# Mutating a minibinder against flavodoxin

The target was flavodoxin from Chromohalobacter.

Target sequence: MFTVHIFPTSVFGSTLEVADYVDSLLSGSDCNPKLHESFTSDDIGLACSDVLIFMVATTGNGDFPKQFRAIYADILSRNLDLSSSRVGVIAFGDSSYKQFCGAGKKLHDAIQDQKCECLCPLLKIDASSYVEPEDVIAAWLASEFRVLVND

Starting minibinder: SDLFEQLSISERATILLQIIQEFAAEAKAKGADPEEAREFFKALIVYIVELVLRELAREEERRRQ

This is the structural model for those sequences.
């Protein structure tokens, strides 16, 4: 049994509601999910030997929430090194805006630039579609779960 | 050869999930019925999950032999 750390970064409650769903879904499987409602780069660093799932909302102008900007800077500087971690990134955005999922894409690119070999393909959640985020995420986890949790 | 076929199962699944959301956003923009569209696209997502799980099971079976 392995631990899956869920790091939702949003100033709005909708991302936290989806994060609660992911925690609940994983609790029904062969892993120990841990939902972090407040966290720093140090918390991520302590968890980096486990599986990490980042859930990143994009603000209306395409930026990170303020809290997450420091975490992003630490990844860029390699103060937080995820190259040996098993990582998934779920980006939230709205395709009616030009900056669709910009924060999540920046994060995924930064982790990829660290040469993280166990980095899942970026999942983008589109608020402008009819599809419920939970259905898309459950499908994505089904395809990635074995990759993320195997040795 | 098709570049899509050269991708891993997980990469192909992620691409298909993105395509479904693009069609669902287009359907919404064109005024499709919300209930019918949600049921249709949910069915496509379930079908993709089924295909992915079957392919992963086949890979694991081959590795054990």
């Amino acid at each position: 049994m392995f631990t899956v750390h869920i790091f939702p970064t949003s100033v709005f409650g909708s991302t936290l509601e989806v994060a609660d769903y992911v925690d609940s879904l994983l609790s029904g499987s062969d892993c120990n999910p841990k939902l972090h409602e407040s966290f720093t780069s140090d918390d991520i660093g302590l968890a980096c030997s486990d599986v990490l799932i980042f859930m990143v909302a994009t603000t209306g102008n395409g930026d990170f929430p303020k809290q997450f900007r420091a975490i992003y800077a630490d990844i860029l500087s390699r103060n937080l090194d995820l190259s040996s971690s098993r990582v998934g990134v779920i980006a939230f955005g709205d395709s009616s805006y030009k900056q669709f999922c910009g924060a999540g894409k920046k994060l995924h690119d930064a982790i990829q630039d660290q040469k993280c070999e166990c980095l899942c393909p970026l999942l983008k959640i589109d608020a402008s579609s009819y599809v419920e985020p939970e259905d898309v995420i459950a499908a994505w986890l089904a395809s990635e779960f074995r990759v993320l949790v195997n040795d | 050869s098709d570049l899509f076929e050269q991708l891993s199962i997980s990469e192909r699944a992620t691409i298909l999930l993105q395509i479904i959301q693009e069609f669902a956003a287009e359907a919404k923009a064109k005024g499709a019925d919300p209930e019918e569209a949600r049921e249709f696209f949910k069915a496509l997502i379930v079908y993709i999950v089924e295909l992915v799980l079957r392919e992963l099971a086949r890979e694991e079976e081959r590795r054990r032999q």

All structures and binding effects here were computed, not measured.

## Lys28Arg

The Lys28Arg design was predicted to bind more strongly than the starting minibinder. In the binder's first helix, lysine had rested against the target's Tyr130. Arginine kept that contact and added a hydrogen bond to the backbone of target Ala127, while binder Ala25 gained contact with target Ser128. Arginine's broader, hydrogen-bonding tip probably suited this loop. The design became the parent for further mutations.

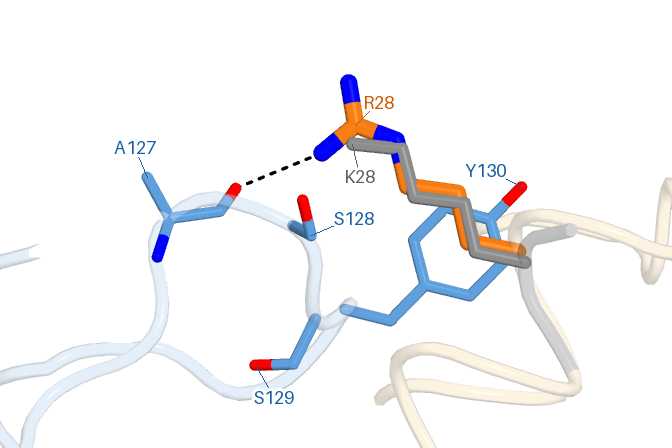
Lys28Arg beside target Ala127 and Tyr130, with the old side chain gray, the new one orange and target residues blue. Each close-up shows one of several predicted models, with close polar atoms joined by dashes; a bond that most other predictions lack is treated as absent in the text.

## Leu56His

Leu56His came out as probably a far worse binder than the parent. Leucine, late in the second helix, had lain against target Arg146. The mutant could not be placed reliably on the target, leaving the cause unclear, and the parent was kept.

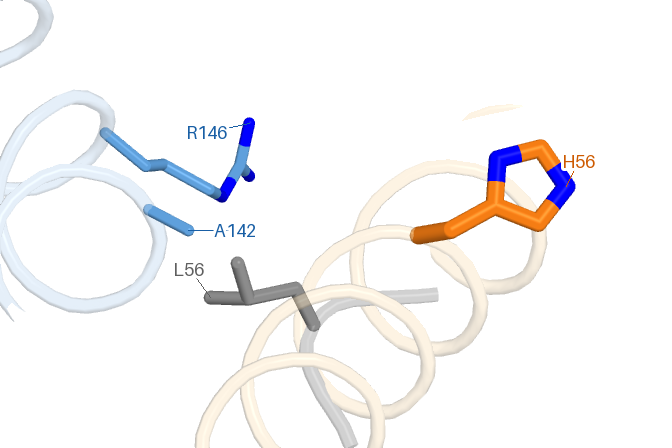
Leu56His near target Ala142 and Arg146.

## Ser10Pro

Predicted affinity dropped sharply with Ser10Pro. This first-helix serine had touched target Pro121 and hydrogen-bonded to target Glu144. No dependable complex emerged with proline, which lacks the hydroxyl and may also have strained the helix.

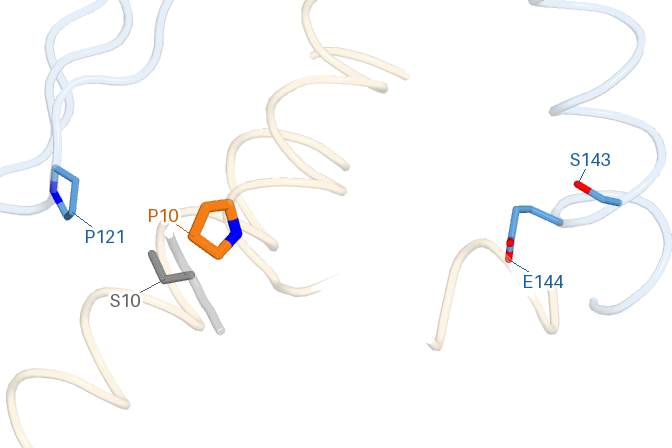
Ser10Pro with target Pro121 and Glu144.

## Arg38Lys

Modelling suggested that Arg38Lys left recognition of the target about the same. From the second helix, lysine preserved arginine's contact with target Tyr130 and its salt bridge to target Glu132. It lost a hydrogen bond to that tyrosine's backbone, which apparently mattered little. The parent kept its arginine.

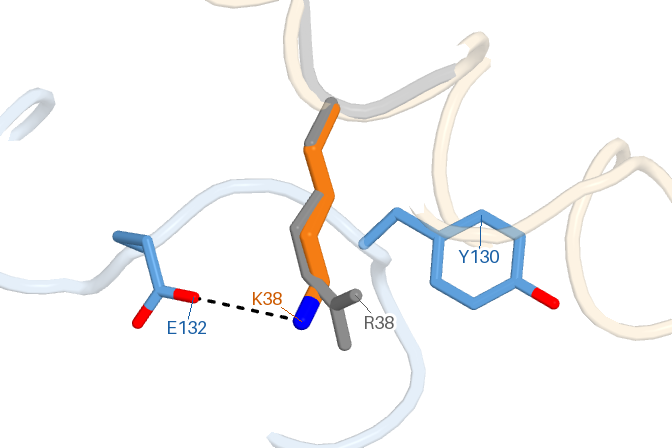
Arg38Lys with target Tyr130 and Glu132.

## Gln18Asp/Leu53Arg

For Gln18Asp/Leu53Arg, computed binding was lower. The first-helix glutamine had hydrogen-bonded to the backbone of target Lys124, a residue the shorter aspartate only grazed. Binder position 53 had no consistent partner before or after. Elsewhere, binder Thr14 lost target Trp140, and binder Lys42 lost its salt bridge to target Asp135. Either mutation could have been responsible.

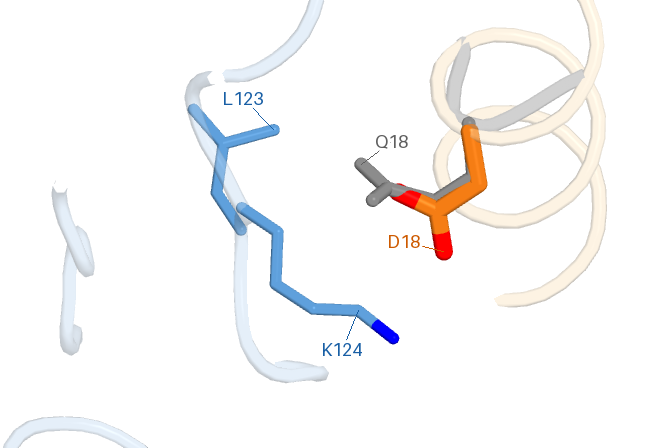
Gln18Asp beside target Leu123 and Lys124.

## Asp33His/Lys42Thr

Asp33His/Lys42Thr appeared highly detrimental to predicted binding. Asp33, in the binder's loop, had only brushed target Tyr130, whereas Lys42 in the second helix had paired with target Asp135. Losing that salt bridge was a plausible cause, though the mutations were not separated and gave no trustworthy complex.

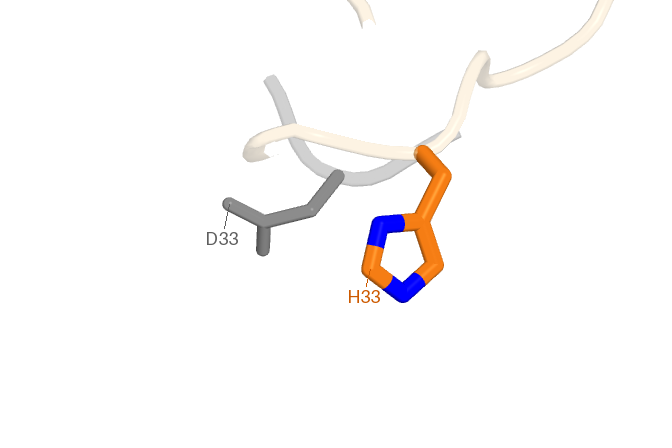
A close view of Asp33His.

## Pro34Tyr/Arg38Tyr

The Pro34Tyr/Arg38Tyr design was expected to bind far more weakly than the parent. Both original residues, early in the second helix, had leaned on target Tyr130, and the arginine had also paired with target Glu132. The new arrangement was uncertain, but two bulky rings may have crowded the site while removing a useful charge.

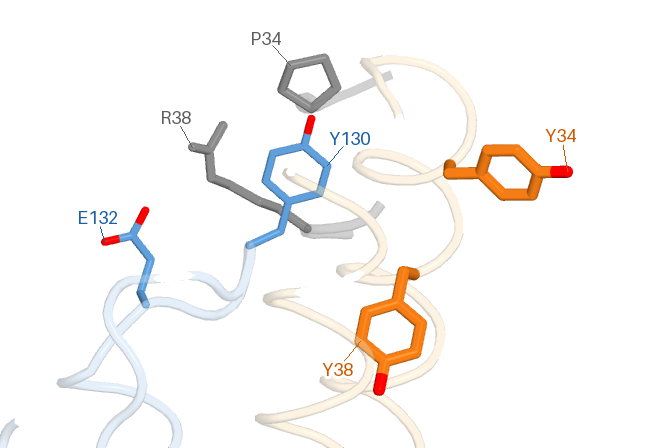
Pro34Tyr/Arg38Tyr around target Tyr130 and Glu132.

## Thr14Val/Ala32Gly/Ala37Asp

The prediction marked Thr14Val/Ala32Gly/Ala37Asp as a much poorer binder. Binder Thr14 had touched target Pro121 and Trp140, while the binder's Ala32 backbone and Ala37 had both engaged target Tyr130. No clear binding mode remained. A charge beside the aromatic ring, or a loop loosened by glycine, could have been the problem.

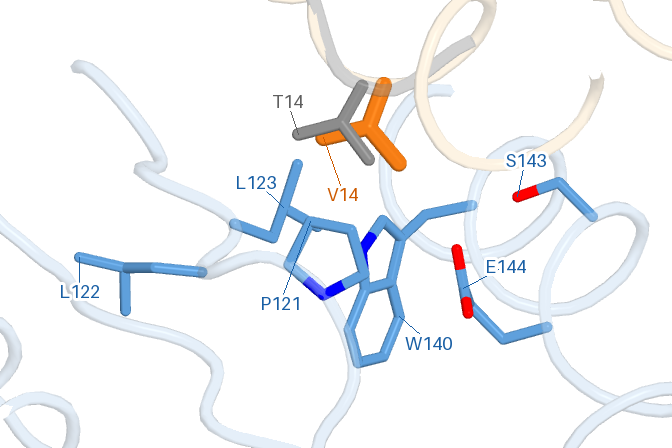
Thr14Val near target Pro121 and Trp140.

## Glu11Ser/Ile20Met

Modelled affinity fell steeply with Glu11Ser/Ile20Met. Both sites lay in the first helix, where the glutamate had only skimmed target Pro121 and the isoleucine target Val131. The mutant found no convincing position, and such faint contacts did not explain the loss.

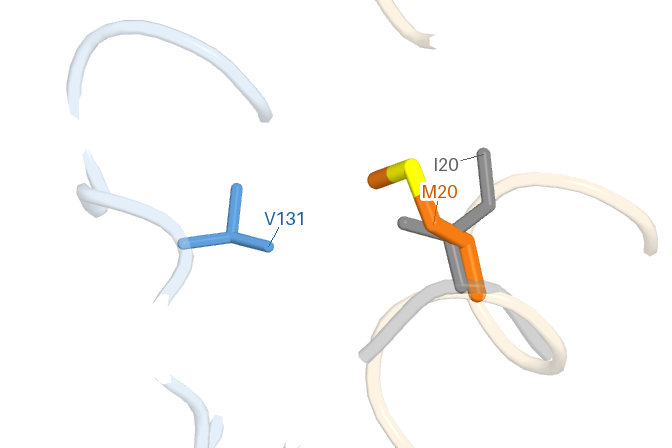
Ile20Met beside target Val131.

## Ala24Ile/Leu56Pro

The calculations suggested that Ala24Ile/Leu56Pro severely hindered recognition. The first-helix alanine had sat against target Ser129, and the leucine against target Arg146. No reliable complex was obtained. Isoleucine may have been too large for its space, and proline may have disrupted the second helix.

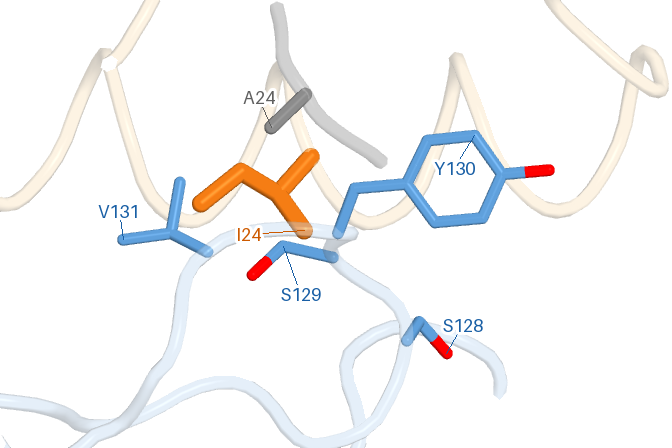
Ala24Ile facing target Ser129, Tyr130 and Val131.

## Ser10Ile/Gln21Val/Arg63Gln

For Ser10Ile/Gln21Val/Arg63Gln, predicted binding was far lower. Binder Ser10 had hydrogen-bonded to target Glu144, and Gln21, also in the first helix, to the backbone of target Lys124 and Asp126. Nonpolar side chains cannot make those bonds. Although the new placement was unresolved, that cost probably outweighed any relief from removing binder Arg63's charge near target Arg146.

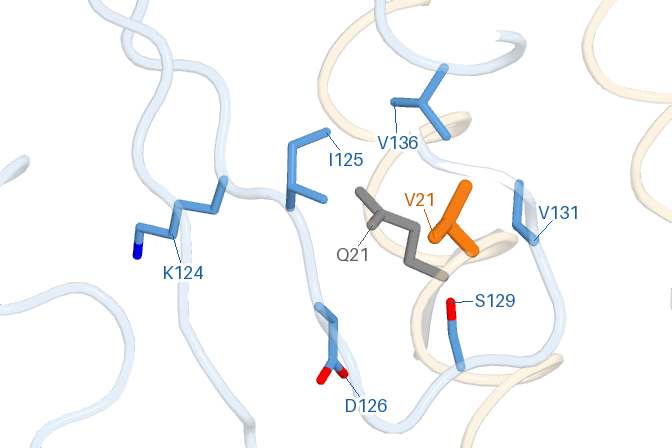
Gln21Val among target Lys124, Asp126 and Val136.

## Pro34His/Ala37Ser/Leu56Tyr

Pro34His/Ala37Ser/Leu56Tyr looked very damaging to modelled binding. The proline and alanine had offered compact, nonpolar surfaces to target Tyr130, and the leucine had met target Arg146. Larger, more polar replacements may have fitted poorly, but without a credible complex none could be singled out.

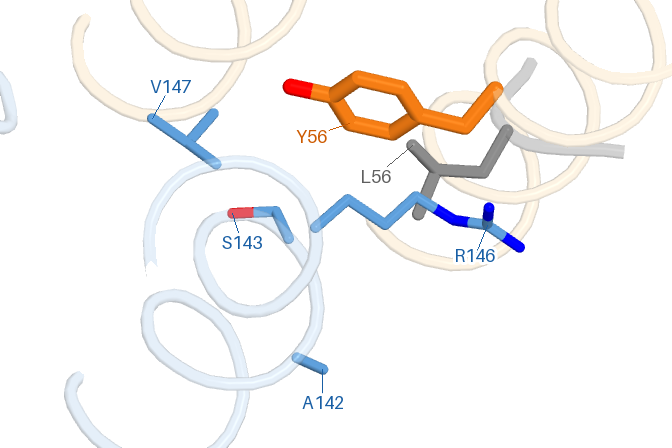
Leu56Tyr near target Ser143, Arg146 and Val147.

## Arg28Gln

The Arg28Gln design was predicted to bind much more weakly than the parent. Arginine had reached both the Ala127 backbone and Tyr130 on the target, whereas glutamine gave no well-defined complex. Since lysine had also been workable here, length, positive charge or both seemed important.

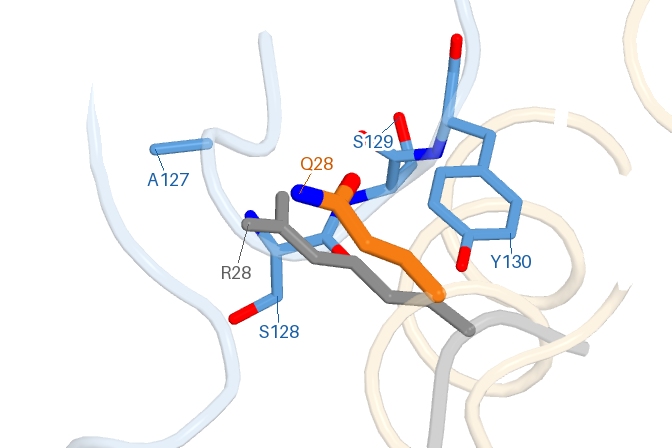
Arg28Gln beside target Ala127 and Tyr130.

## Lys42His

Lys42His was computed to be a far poorer binder. Lysine had lain against target Asp135 and formed a salt bridge with it. Histidine, shorter and mostly uncharged at neutral pH, probably could not sustain that pairing, and the binder's placement became uncertain.

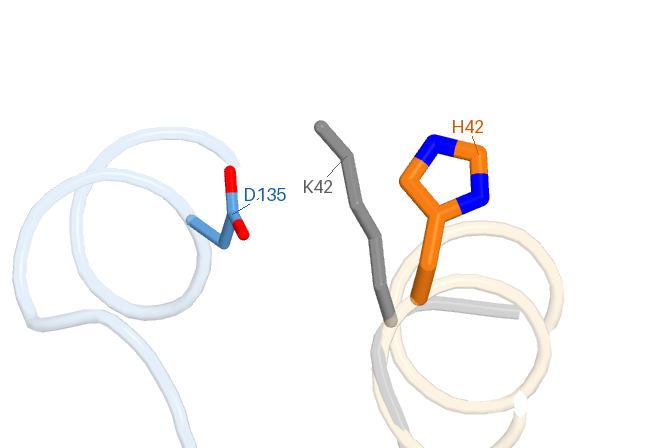
Lys42His opposite target Asp135.

## Ala24Gly/Ile45Phe/Leu56Arg

Predicted affinity went far down with Ala24Gly/Ile45Phe/Leu56Arg. Glycine exchanged alanine's contact with target Ser129 for a backbone-to-backbone hydrogen bond with target Tyr130. In the second helix, phenylalanine kept isoleucine's target partners, Val131 and Asp135, and added Val136 and Ala139. Arginine bonded to the backbone of target Ser143 in place of leucine's contact with target Arg146.

Binder Gln21 gained contacts too, but binder Thr14 and Arg38 lost their packing against target Trp140 and Tyr130, respectively. Perhaps the bulky ring shifted the helices, or target Arg146 repelled the new arginine.

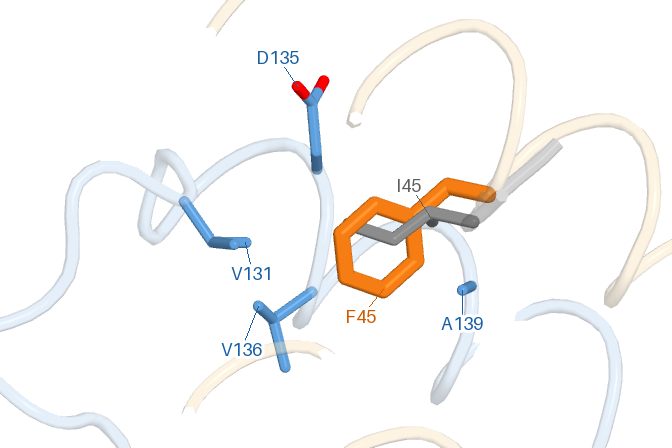
Ile45Phe among target Val131, Asp135, Val136 and Ala139.

## Ala24Gly/Val46Gln/Leu56His

Modelling suggested that Ala24Gly/Val46Gln/Leu56His enhanced recognition, and it became the parent. Glycine again bonded to the backbone of target Tyr130, probably because losing the methyl group allowed a closer approach. Histidine kept leucine's contact with target Arg146 and added hydrogen bonds to the backbone of target Ala142 and Ser143. Binder position 46 had no lasting contact either way.

The backbones of binder Gln21 and Ala25 also gained bonds to target Ser129, although some packing was lost elsewhere. Leu56His had fared badly alone, and Ala24Gly in different company, so the gain seemed to depend on the combination.

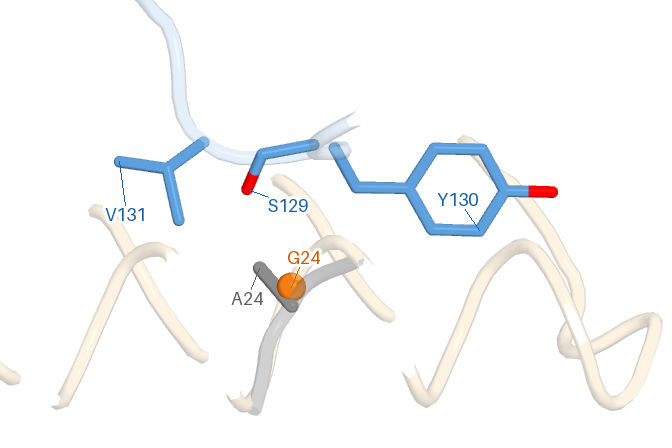
Ala24Gly facing target Ser129, Tyr130 and Val131.

## Ile20Arg/Arg38Gln

For Ile20Arg/Arg38Gln, expected binding was far below the new parent's. The isoleucine had by now settled against target Val131, while binder Arg38 had touched target Tyr130 and paired with target Glu132. No reliable arrangement emerged, possibly because the design put a charge on a nonpolar contact while removing one from a salt bridge.

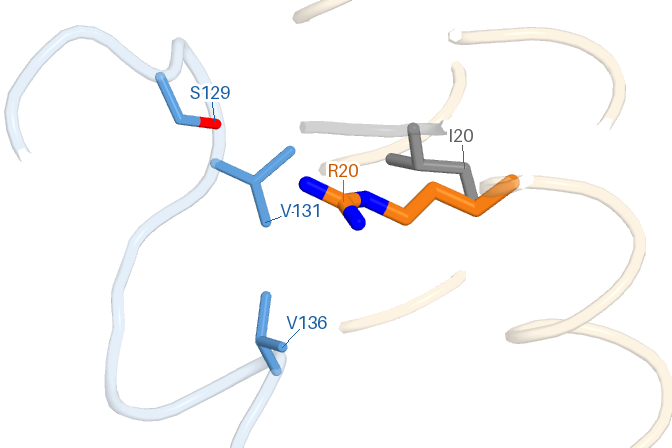
Ile20Arg near target Ser129, Val131 and Val136.

## Ala27Glu/Ala37Glu

Ala27Glu/Ala37Glu appeared strongly detrimental to computed binding. The alanines, one on each helix, had both touched target Tyr130. The mutant's position was unresolved, but long, acidic side chains probably made poor neighbors for the ring.

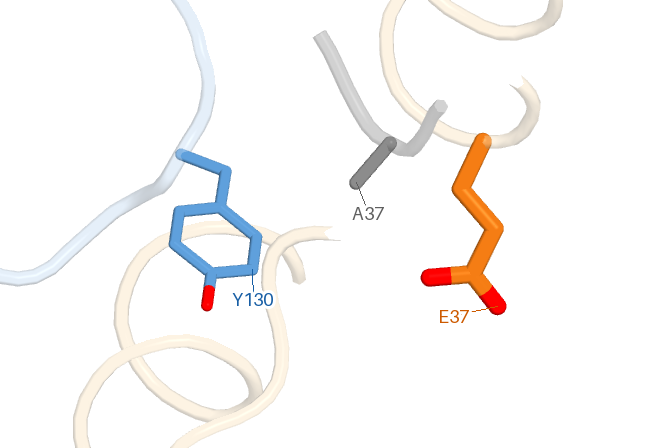
Ala37Glu beside target Tyr130.

## Thr14Val/Val52Ile

The Thr14Val/Val52Ile design was predicted to bind more strongly than the parent, and both mutations were kept. At binder position 14, valine retained target Pro121 but lost target Trp140. At position 52, in the second helix, contact with target Ser143 gave way to light touches on it and neighboring Glu144. Binder Ser10 gained target Pro121, while binder Gln18 lost its bond to the backbone of target Lys124.

These contacts did not readily explain the gain. The result did suggest that Thr14Val was not solely to blame for the earlier loss alongside Ala32Gly/Ala37Asp.

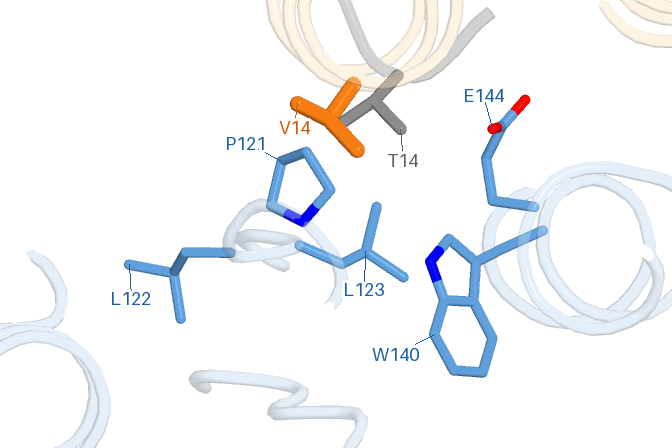
Thr14Val with target Pro121, Leu123 and Trp140.

## What this flavodoxin wants from a binder

The best design carried Thr14Val/Ala24Gly/Lys28Arg/Val46Gln/Val52Ile/Leu56His. It was predicted to bind far better than the starting minibinder, with a confidently modelled interface.

Final sequence: SDLFEQLSISERAVILLQIIQEFGAEARAKGADPEEAREFFKALIQYIVELILREHAREEERRRQ

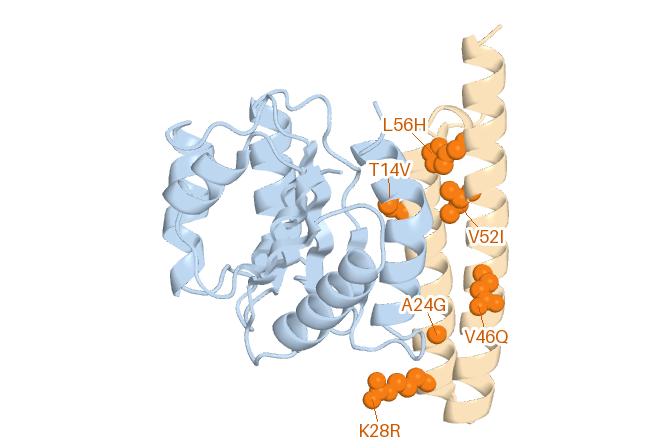
The final complex, with the target pale blue, the binder pale orange and side chains that differ from the start as orange spheres.

The predictions favored a snug seat for target Tyr130, built from the binder's long, basic Arg28, compact Pro34 and Ala37, aromatic Phe41, and the backbones of Gly24 and Ala32. Nearby, binder Leu17, Ile45 and Val49 supplied nonpolar cover for target Leu123, Val136 and Ala139, and binder Val14 met target Pro121.

They also favored specific polar partners on the binder: Ser10 for target Glu144, Gln21 for the backbone of target Lys124 and Asp126, and Lys42 for target Asp135. Binder position 38 accepted arginine or lysine, although its salt bridge was absent from the final interface. Binder His56, which ended up contacting target Glu144 and Val147, was favored only alongside other mutations.

The clearest changes to avoid, by prediction, were proline at binder position 10, glutamine at 28 and histidine at 42. Combined mutations argued more tentatively against bulk at 24, 34 and 45, polar residues at 37, and acidic side chains around target Tyr130.